# A helical minibinder on a STAS/SEC14 domain

The surface in question belongs to a STAS/SEC14 domain-containing protein from Adhaeribacter radiodurans. It runs from a few loops, across strands bearing both charged and hydrophobic side chains, to a helix rich in aromatic residues.

The target sequence: MMVYESDCFELEYLPEYCLLVVRWMGILEIEELVLMIRKIVEVVDKYKIENILLDATYVEASKSLTAIKTGPVLEYFTAPWPLPTIKKIARVTSGHDPYDEAITQQYQTLLQFKASNIEFRNFKHHYEAMFWLIDKIK

Our starting binder, 71 residues long: SEKNEILKKGSQLKNKLFIEVPEGKTAEEFEKVFDKRFKEILDLFEKEGEDVDDLIKEIEDIYAELKKKVN

Structure prediction before any mutation:
């Protein structure tokens, strides 16, 4: 069930896996990043989502976004609302965008600092991420 | 943008392939085949200016071919 779509990102809810698929593609501006974060929080709360797949394979941060330090952007991610129902977040990337890598690394550090129970893992391959998220490969 | 339409379709179908019909034994090979074919489609768009609707159909054909091989 597609719950949000725009030119640069999509949110798809898969209820049988309690899974939100977040797809970034193309050039992403700060306004779209902020909107995406707000939509993720809303959808996670609405459906009590437990698992997130962050498909960052095709993301490209805009020049204006990369001029913004990752710390303040990350504060915007985490300051107003945690993701209280989330257990696992899998990120899939080919390592192609330095800004996405930097924000991801700082988010992992923040989760460890706050002693969060969220398991966050990076994967190079979709099949690895999917198998980890659904906990069953039968 | 037209590139983003292609990227969306490829990402949607790739996610669907590994969410709905996971295969432990063959999953790595299916992903390699999908990625190789998808890169060729992106090259056709960027280098040859191929029509987006034709390229989306090619992505759909790759997904359909791989799905038939999943038990």
């Amino acid at each position: 069930m597609m719950v949000y779509e725009s030119d640069c990102f999509e949110l798809e809810y898969l209820p049988e896996y309690c899974l939100l698929v977040v797809r970034w593609m193309g050039i992403l501006e700060i306004e779209e990043l902020v909107l995406m974060i707000r939509k993720i929080v809303e959808v996670v709360d609405k459906y009590k989502i437990e698992n997130i797949l962050l498909d960052a394979t095709y993301v490209e941060a805009s020049k204006s976004l990369t001029a913004i330090k990752t710390g303040p952007v990350l504060e915007y991610f985490t300051a107003p609302w945690p993701l209280p129902t989330i257990k696992k977040i899998a990120r899939v990337t080919s390592g192609h965008d330095p800004y996405d890598e930097a924000i991801t690394q700082q988010y992992q550090t923040l989760l460890q600092f706050k002693a969060s129970n969220i398991e966050f893992r990076n994967f190079k391959h979709h099949y690895e991420a999917m198998f980890w998220l659904i906990d069953k490969i039968k | 943008s037209e590139k983003n339409e292609i990227l969306k379709k490829g990402s949607q179908l790739k996610n669907k392939l590994f969410i709905e019909v996971p295969e432990g034994k063959t999953a790595e090979e299916f992903e390699k085949v999908f990625d190789k074919r998808f890169k060729e489609i992106l090259d056709l768009f960027e280098k040859e200016g191929e029509d987006v609707d034709d390229l989306i159909k090619e992505i759909e054909d790759i997904y359909a071919e791989l799905k038939k091989k999943v038990n």

The binder's first helix lies along the strands, from target D7 to M130, and its second meets target Y58, H126 and Y127. Every structure and outcome here is computed, by predicting the complex and judging its interface, and none is measured. We compare each variant with the running best.

## Along the first helix and its neighbor

We begin with I19K+F38Y, in the first and second helices, and predicted affinity falls sharply. Binder I19 packs against target L14, Y17 and M130, and lysine trades all that for a salt bridge to target E16. Position 38 touches target Y58 either way. Lost hydrophobic packing is a plausible cause, though the swaps come together.

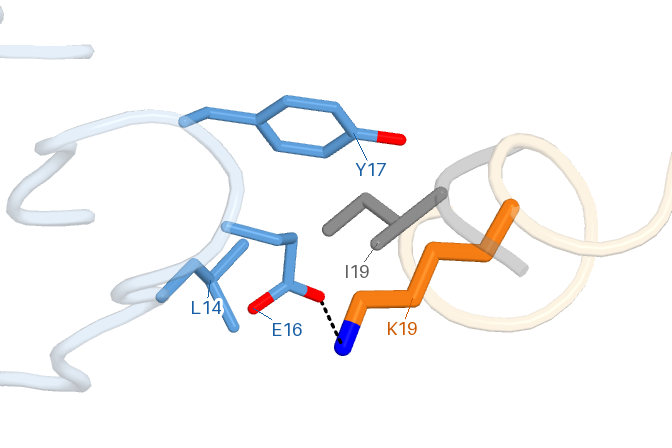
I19K near target L14, E16 and Y17, with the old binder laid onto the new pose; old side chains are gray, new ones orange and target residues blue. These views use one predicted model apiece and draw its polar contacts as dashes; the text follows the consensus of the predictions, so the two can differ.

L7F, early in the first helix, outperforms the start in silico. Both side chains rest on target M25 and Y58, but a ring probably fits better between a methionine and a tyrosine. Binder S11 also gains a hydrogen bond to target R23, while binder N15 loses one to D55. This becomes the running best.

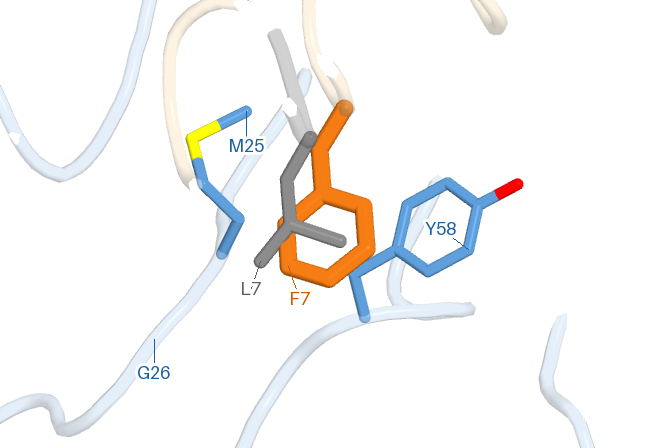
L7F beside target M25, G26 and Y58.

Two turns along, N15F is predicted to bind worse. The asparagine hydrogen-bonds to target R23 and H126. Phenylalanine keeps a contact with target V21 and adds L14, L53 and M130, but cannot make those bonds, and the extra packing apparently fails to compensate.

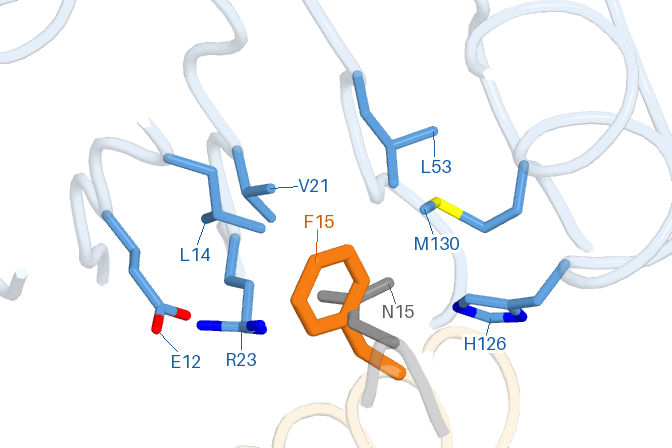
N15F among target L14, V21, R23, L53, H126 and M130.

In the second helix, E28A leaves predicted affinity essentially unchanged. Alanine still touches target Y127, so the glutamate's acidic end seems to add little. The running best stays.

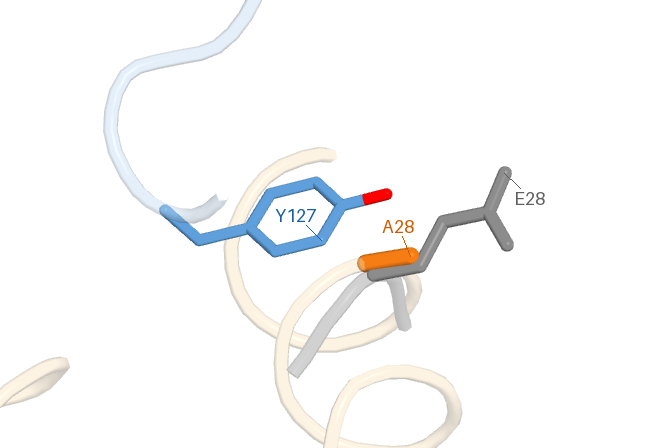
E28A next to target Y127.

## The loop at target D7 and the helix at H126

N4S+F7Y, both in the first helix, is computed to be unfavorable. Binder N4 hydrogen-bonds to the side chain and backbone of target D7, and the shorter serine makes neither bond. Tyrosine keeps target Y58 but loses M25. Either loss could explain the drop.

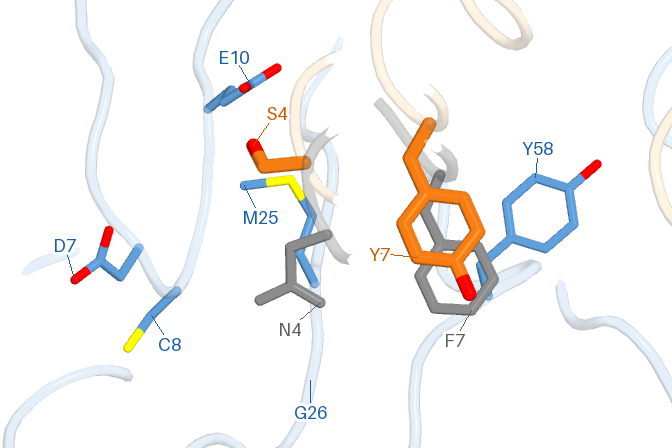
N4S+F7Y near target D7, M25 and Y58.

With S1G+E31L, predicted affinity falls steeply, and the complex can no longer be modelled with confidence. In the running best, S1 at the binder's tip makes a backbone hydrogen bond to target D7. Binder E31, in the second helix, nestles against target H125, H126 and Y127 and hydrogen-bonds to the backbone of the last two. A carboxylate suits the exposed amides at the start of a helix, and leucine cannot bond to them.

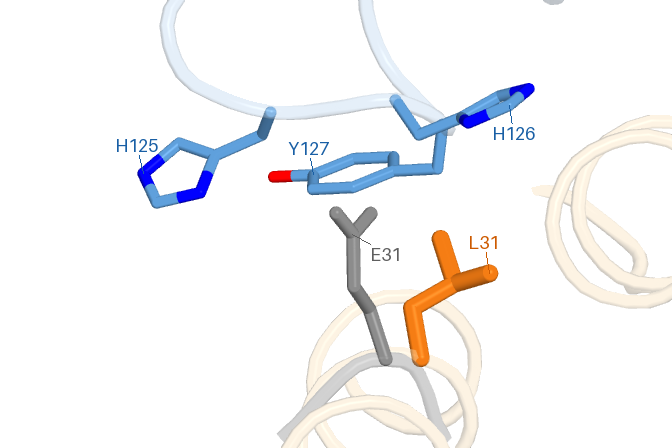
E31L by target H125, H126 and Y127, with the variant laid onto the earlier design's pose.

E31Y+F38Y, both in the second helix, underperforms badly in silico, with no reliable placement on the target. Tyrosine replaces the carboxylate at 31 with a bulky ring and adds a hydroxyl at 38, beside target Y58. We cannot separate their effects.

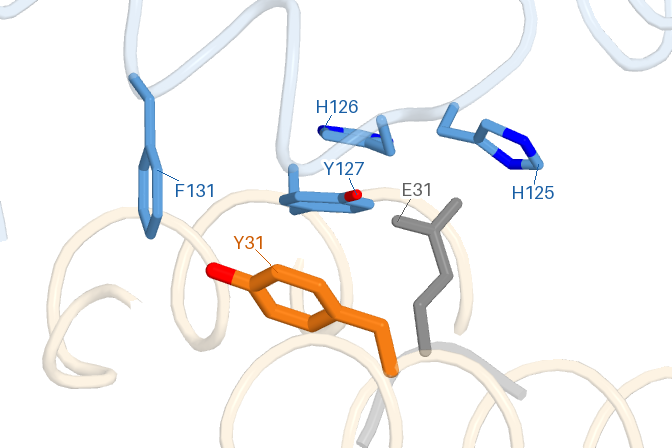
E31Y by target H125, H126, Y127 and F131, with the variant laid onto the earlier design's pose.

## The strand face and the rim at target F131

K8G+E23W is predicted to bind far worse, and its position on the target is uncertain. Binder K8, in the first helix, hydrogen-bonds to the backbone of target S6 and lies against E10 and M25. Glycine removes that side chain and tends to destabilize helices. Binder E23, in a loop, only grazes target F131, though the large tryptophan could also contribute.

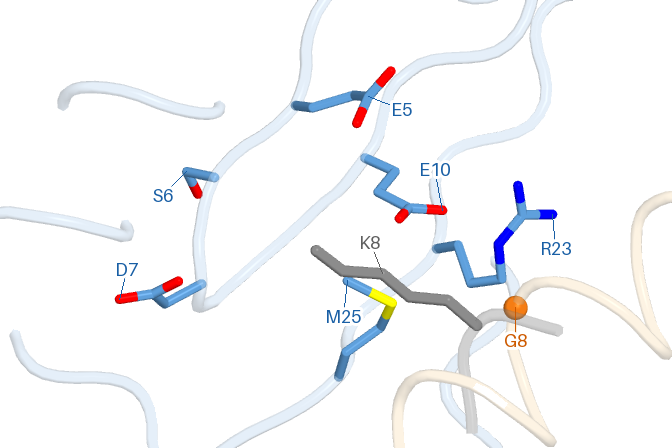
K8G near target E5, S6, E10 and M25.

F7M+Q12P, in the first helix, is computed to be strongly unfavorable, again without a trustworthy pose. Methionine replaces the ring against target M25 and Y58. Proline removes a glutamine that hydrogen-bonds to target E10 and touches R23, and it may well distort the helix.

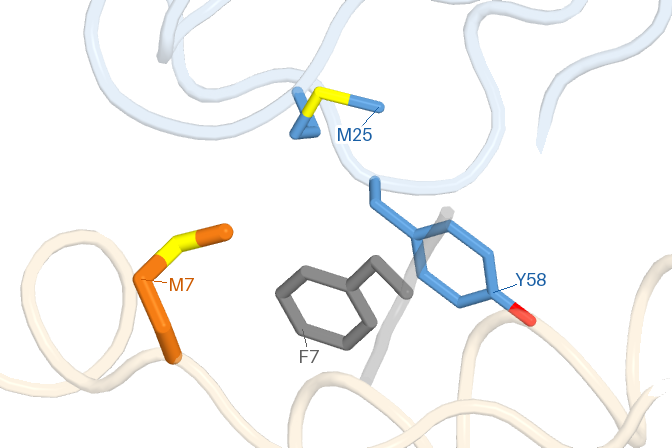
F7M by target M25 and Y58, with the variant laid onto the earlier design's pose.

At the start of the second helix, G24N performs about the same in silico. Glycine brushes target Y127 and F131, and asparagine adds only a faint touch on I137. We keep the glycine.

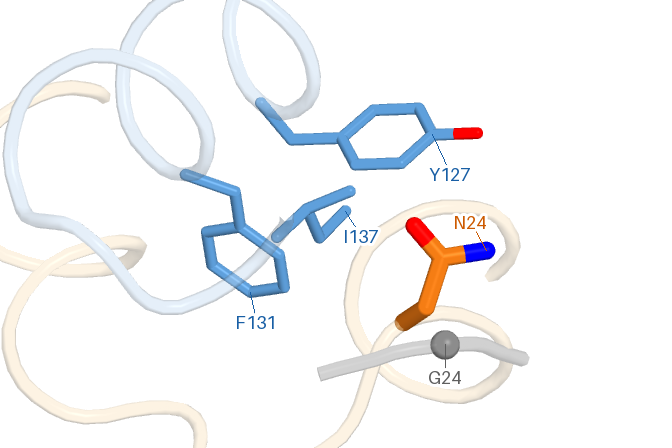
G24N near target Y127, F131 and I137.

## The target's aromatic helix and the patch beside it

For E31W, predicted affinity plunges, and no dependable pose emerges. This swap comes alone, so position 31 is enough to cause such a drop. Tryptophan presumably cannot replace the glutamate's bonds to the backbone of target H126 and Y127, however aromatic the neighborhood.

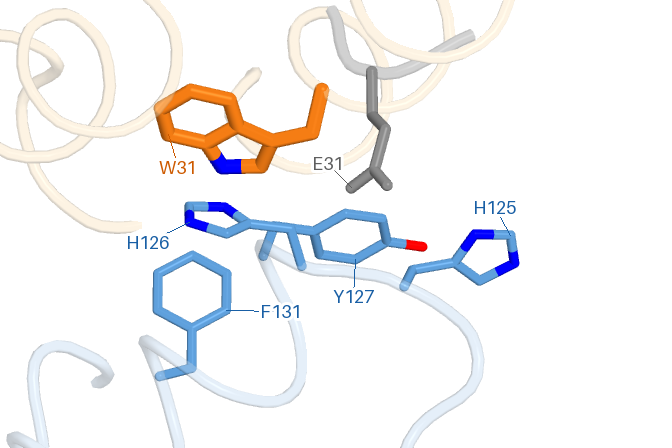
E31W by target H125, H126, Y127 and F131.

N4Y+E31L also underperforms by a wide margin in silico, leaving the binding mode unresolved. It replaces hydrogen-bonding side chains at opposite ends of the interface, the asparagine at target D7 and the glutamate at target H126 and Y127. The second swap may suffice, so we learn little about tyrosine at 4.

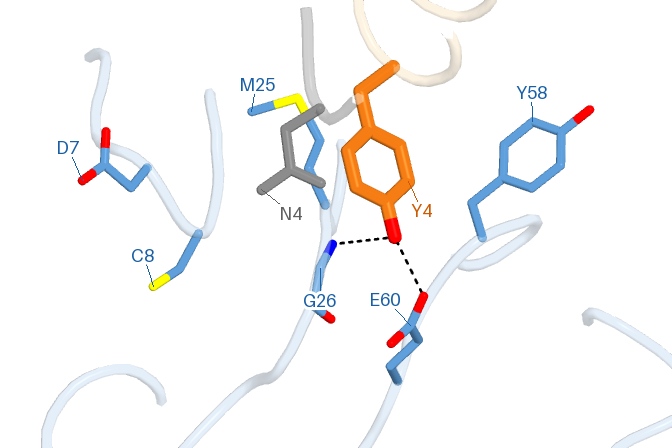
N4Y near target D7, M25 and Y58.

N15M+E23Y, in the first helix and the following loop, is predicted to bind much worse. Methionine packs against target L14, V21, H126 and M130 but gives up the hydrogen bonds to R23 and H126, echoing phenylalanine. Tyrosine at 23 merely skims target I137, and its share in the loss is unknown.

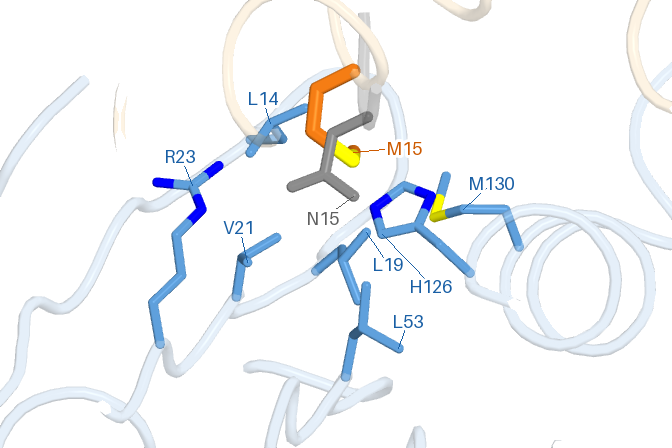
N15M among target L14, V21, R23, H126 and M130.

With N15T+E28K, predicted affinity rises. Threonine keeps the hydrogen bonds to target R23 and H126, and its packing moves from V21 to M130. A small side chain with both a hydroxyl and a methyl seems suited to this partly polar site. Lysine at 28 touches target Y127 as glutamate does. Neither swap is isolated, and both join the running best.

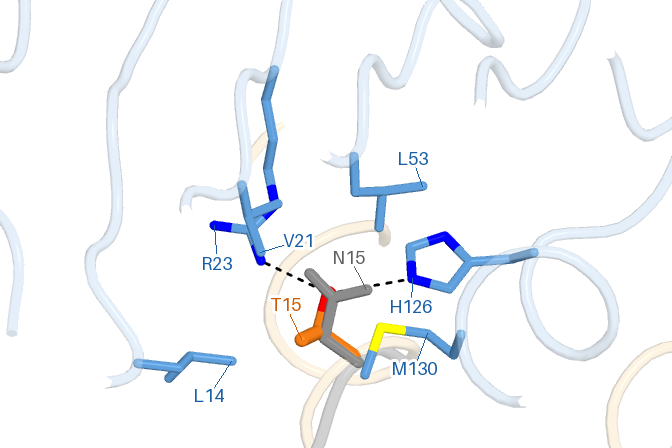
N15T among target V21, R23, H126 and M130.

## The binder's scaffold and the polar contacts

I62Y, in the third helix, is computed to be unfavorable. Neither residue makes steady contact with the target, so direct contacts do not explain this. The effect may travel through the binder's fold: binder T15 loses target M130 and A27 loses Y127, while binder F18 and I19 gain contacts.

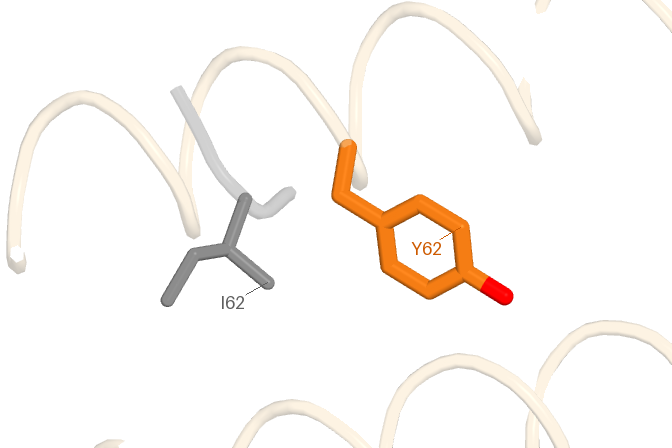
I62Y, with no target residue close enough to draw.

Q12R+E50G outperforms the running best in silico. In the first helix, arginine replaces glutamine's hydrogen bond to target E10 with salt bridges to both E5 and E10, and adds packing on M2. That plausibly outweighs the nearby like charge of target R23. Position 50 sits in a binder loop with no steady target contact, though an indirect effect remains possible. We carry both forward.

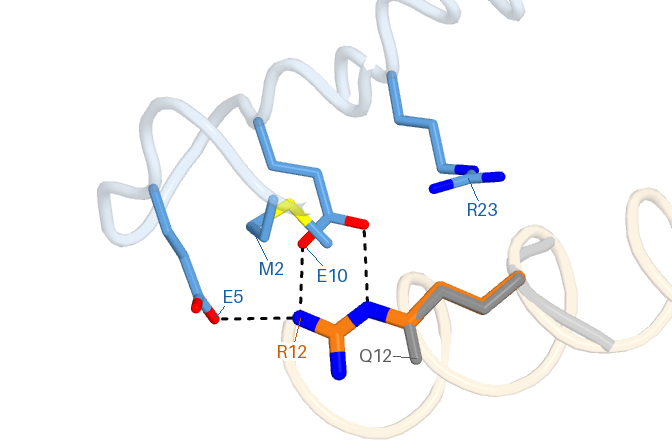
Q12R among target M2, E5, E10 and R23.

K14Q+E31F, in the first and second helices, is predicted to bind worse. Position 14 still touches target H126. Phenylalanine at 31 packs against target Y127 and F131 but loses the bonds to the target backbone. The binder shifts, and its S1 and N4 each lose a hydrogen bond to target D7. Aromatic packing again seems a poor substitute for the glutamate, although K14Q may contribute.

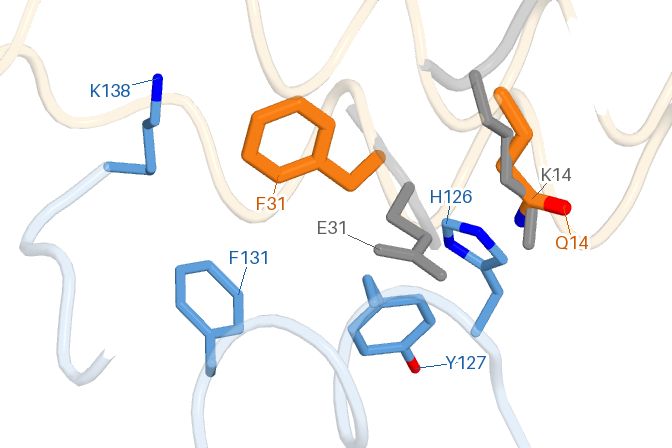
K14Q+E31F near target H126, Y127 and F131, with the old binder laid onto the new pose.

## What this surface asks of a binder

The best design overall carries L7F+Q12R+N15T+E28K+E50G. It is predicted to bind far better than the start, with a confidently modelled interface.

Its sequence: SEKNEIFKKGSRLKTKLFIEVPEGKTAKEFEKVFDKRFKEILDLFEKEGGDVDDLIKEIEDIYAELKKKVN

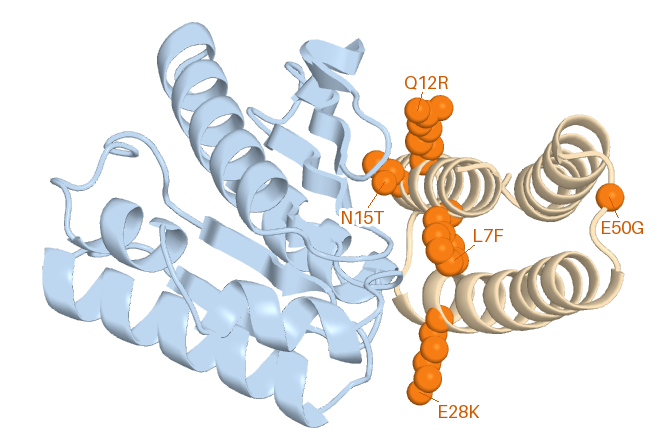
The final complex, with the target pale blue, the binder pale orange and side chains that differ from the start as orange spheres.

The predictions favor glutamate at binder position 31, bonding to the backbone of target H126 and Y127, and phenylalanine at 7, against target M25 and Y58. At 15 they favor a small hydrogen-bonding side chain facing target R23 and H126. On evidence from paired swaps, they also favor arginine at 12 for target E5 and E10, asparagine at 4 for D7, lysine at 8 for the S6 backbone, and a hydrophobic residue at 19 for Y17 and M130. Binder positions 24 and 28 appear tolerant.

They argue against trading hydrogen bonds for hydrophobic bulk at 15 or 31, probably against glycine or proline within the first helix, and against assuming that a position away from the interface, such as 62, is free to change.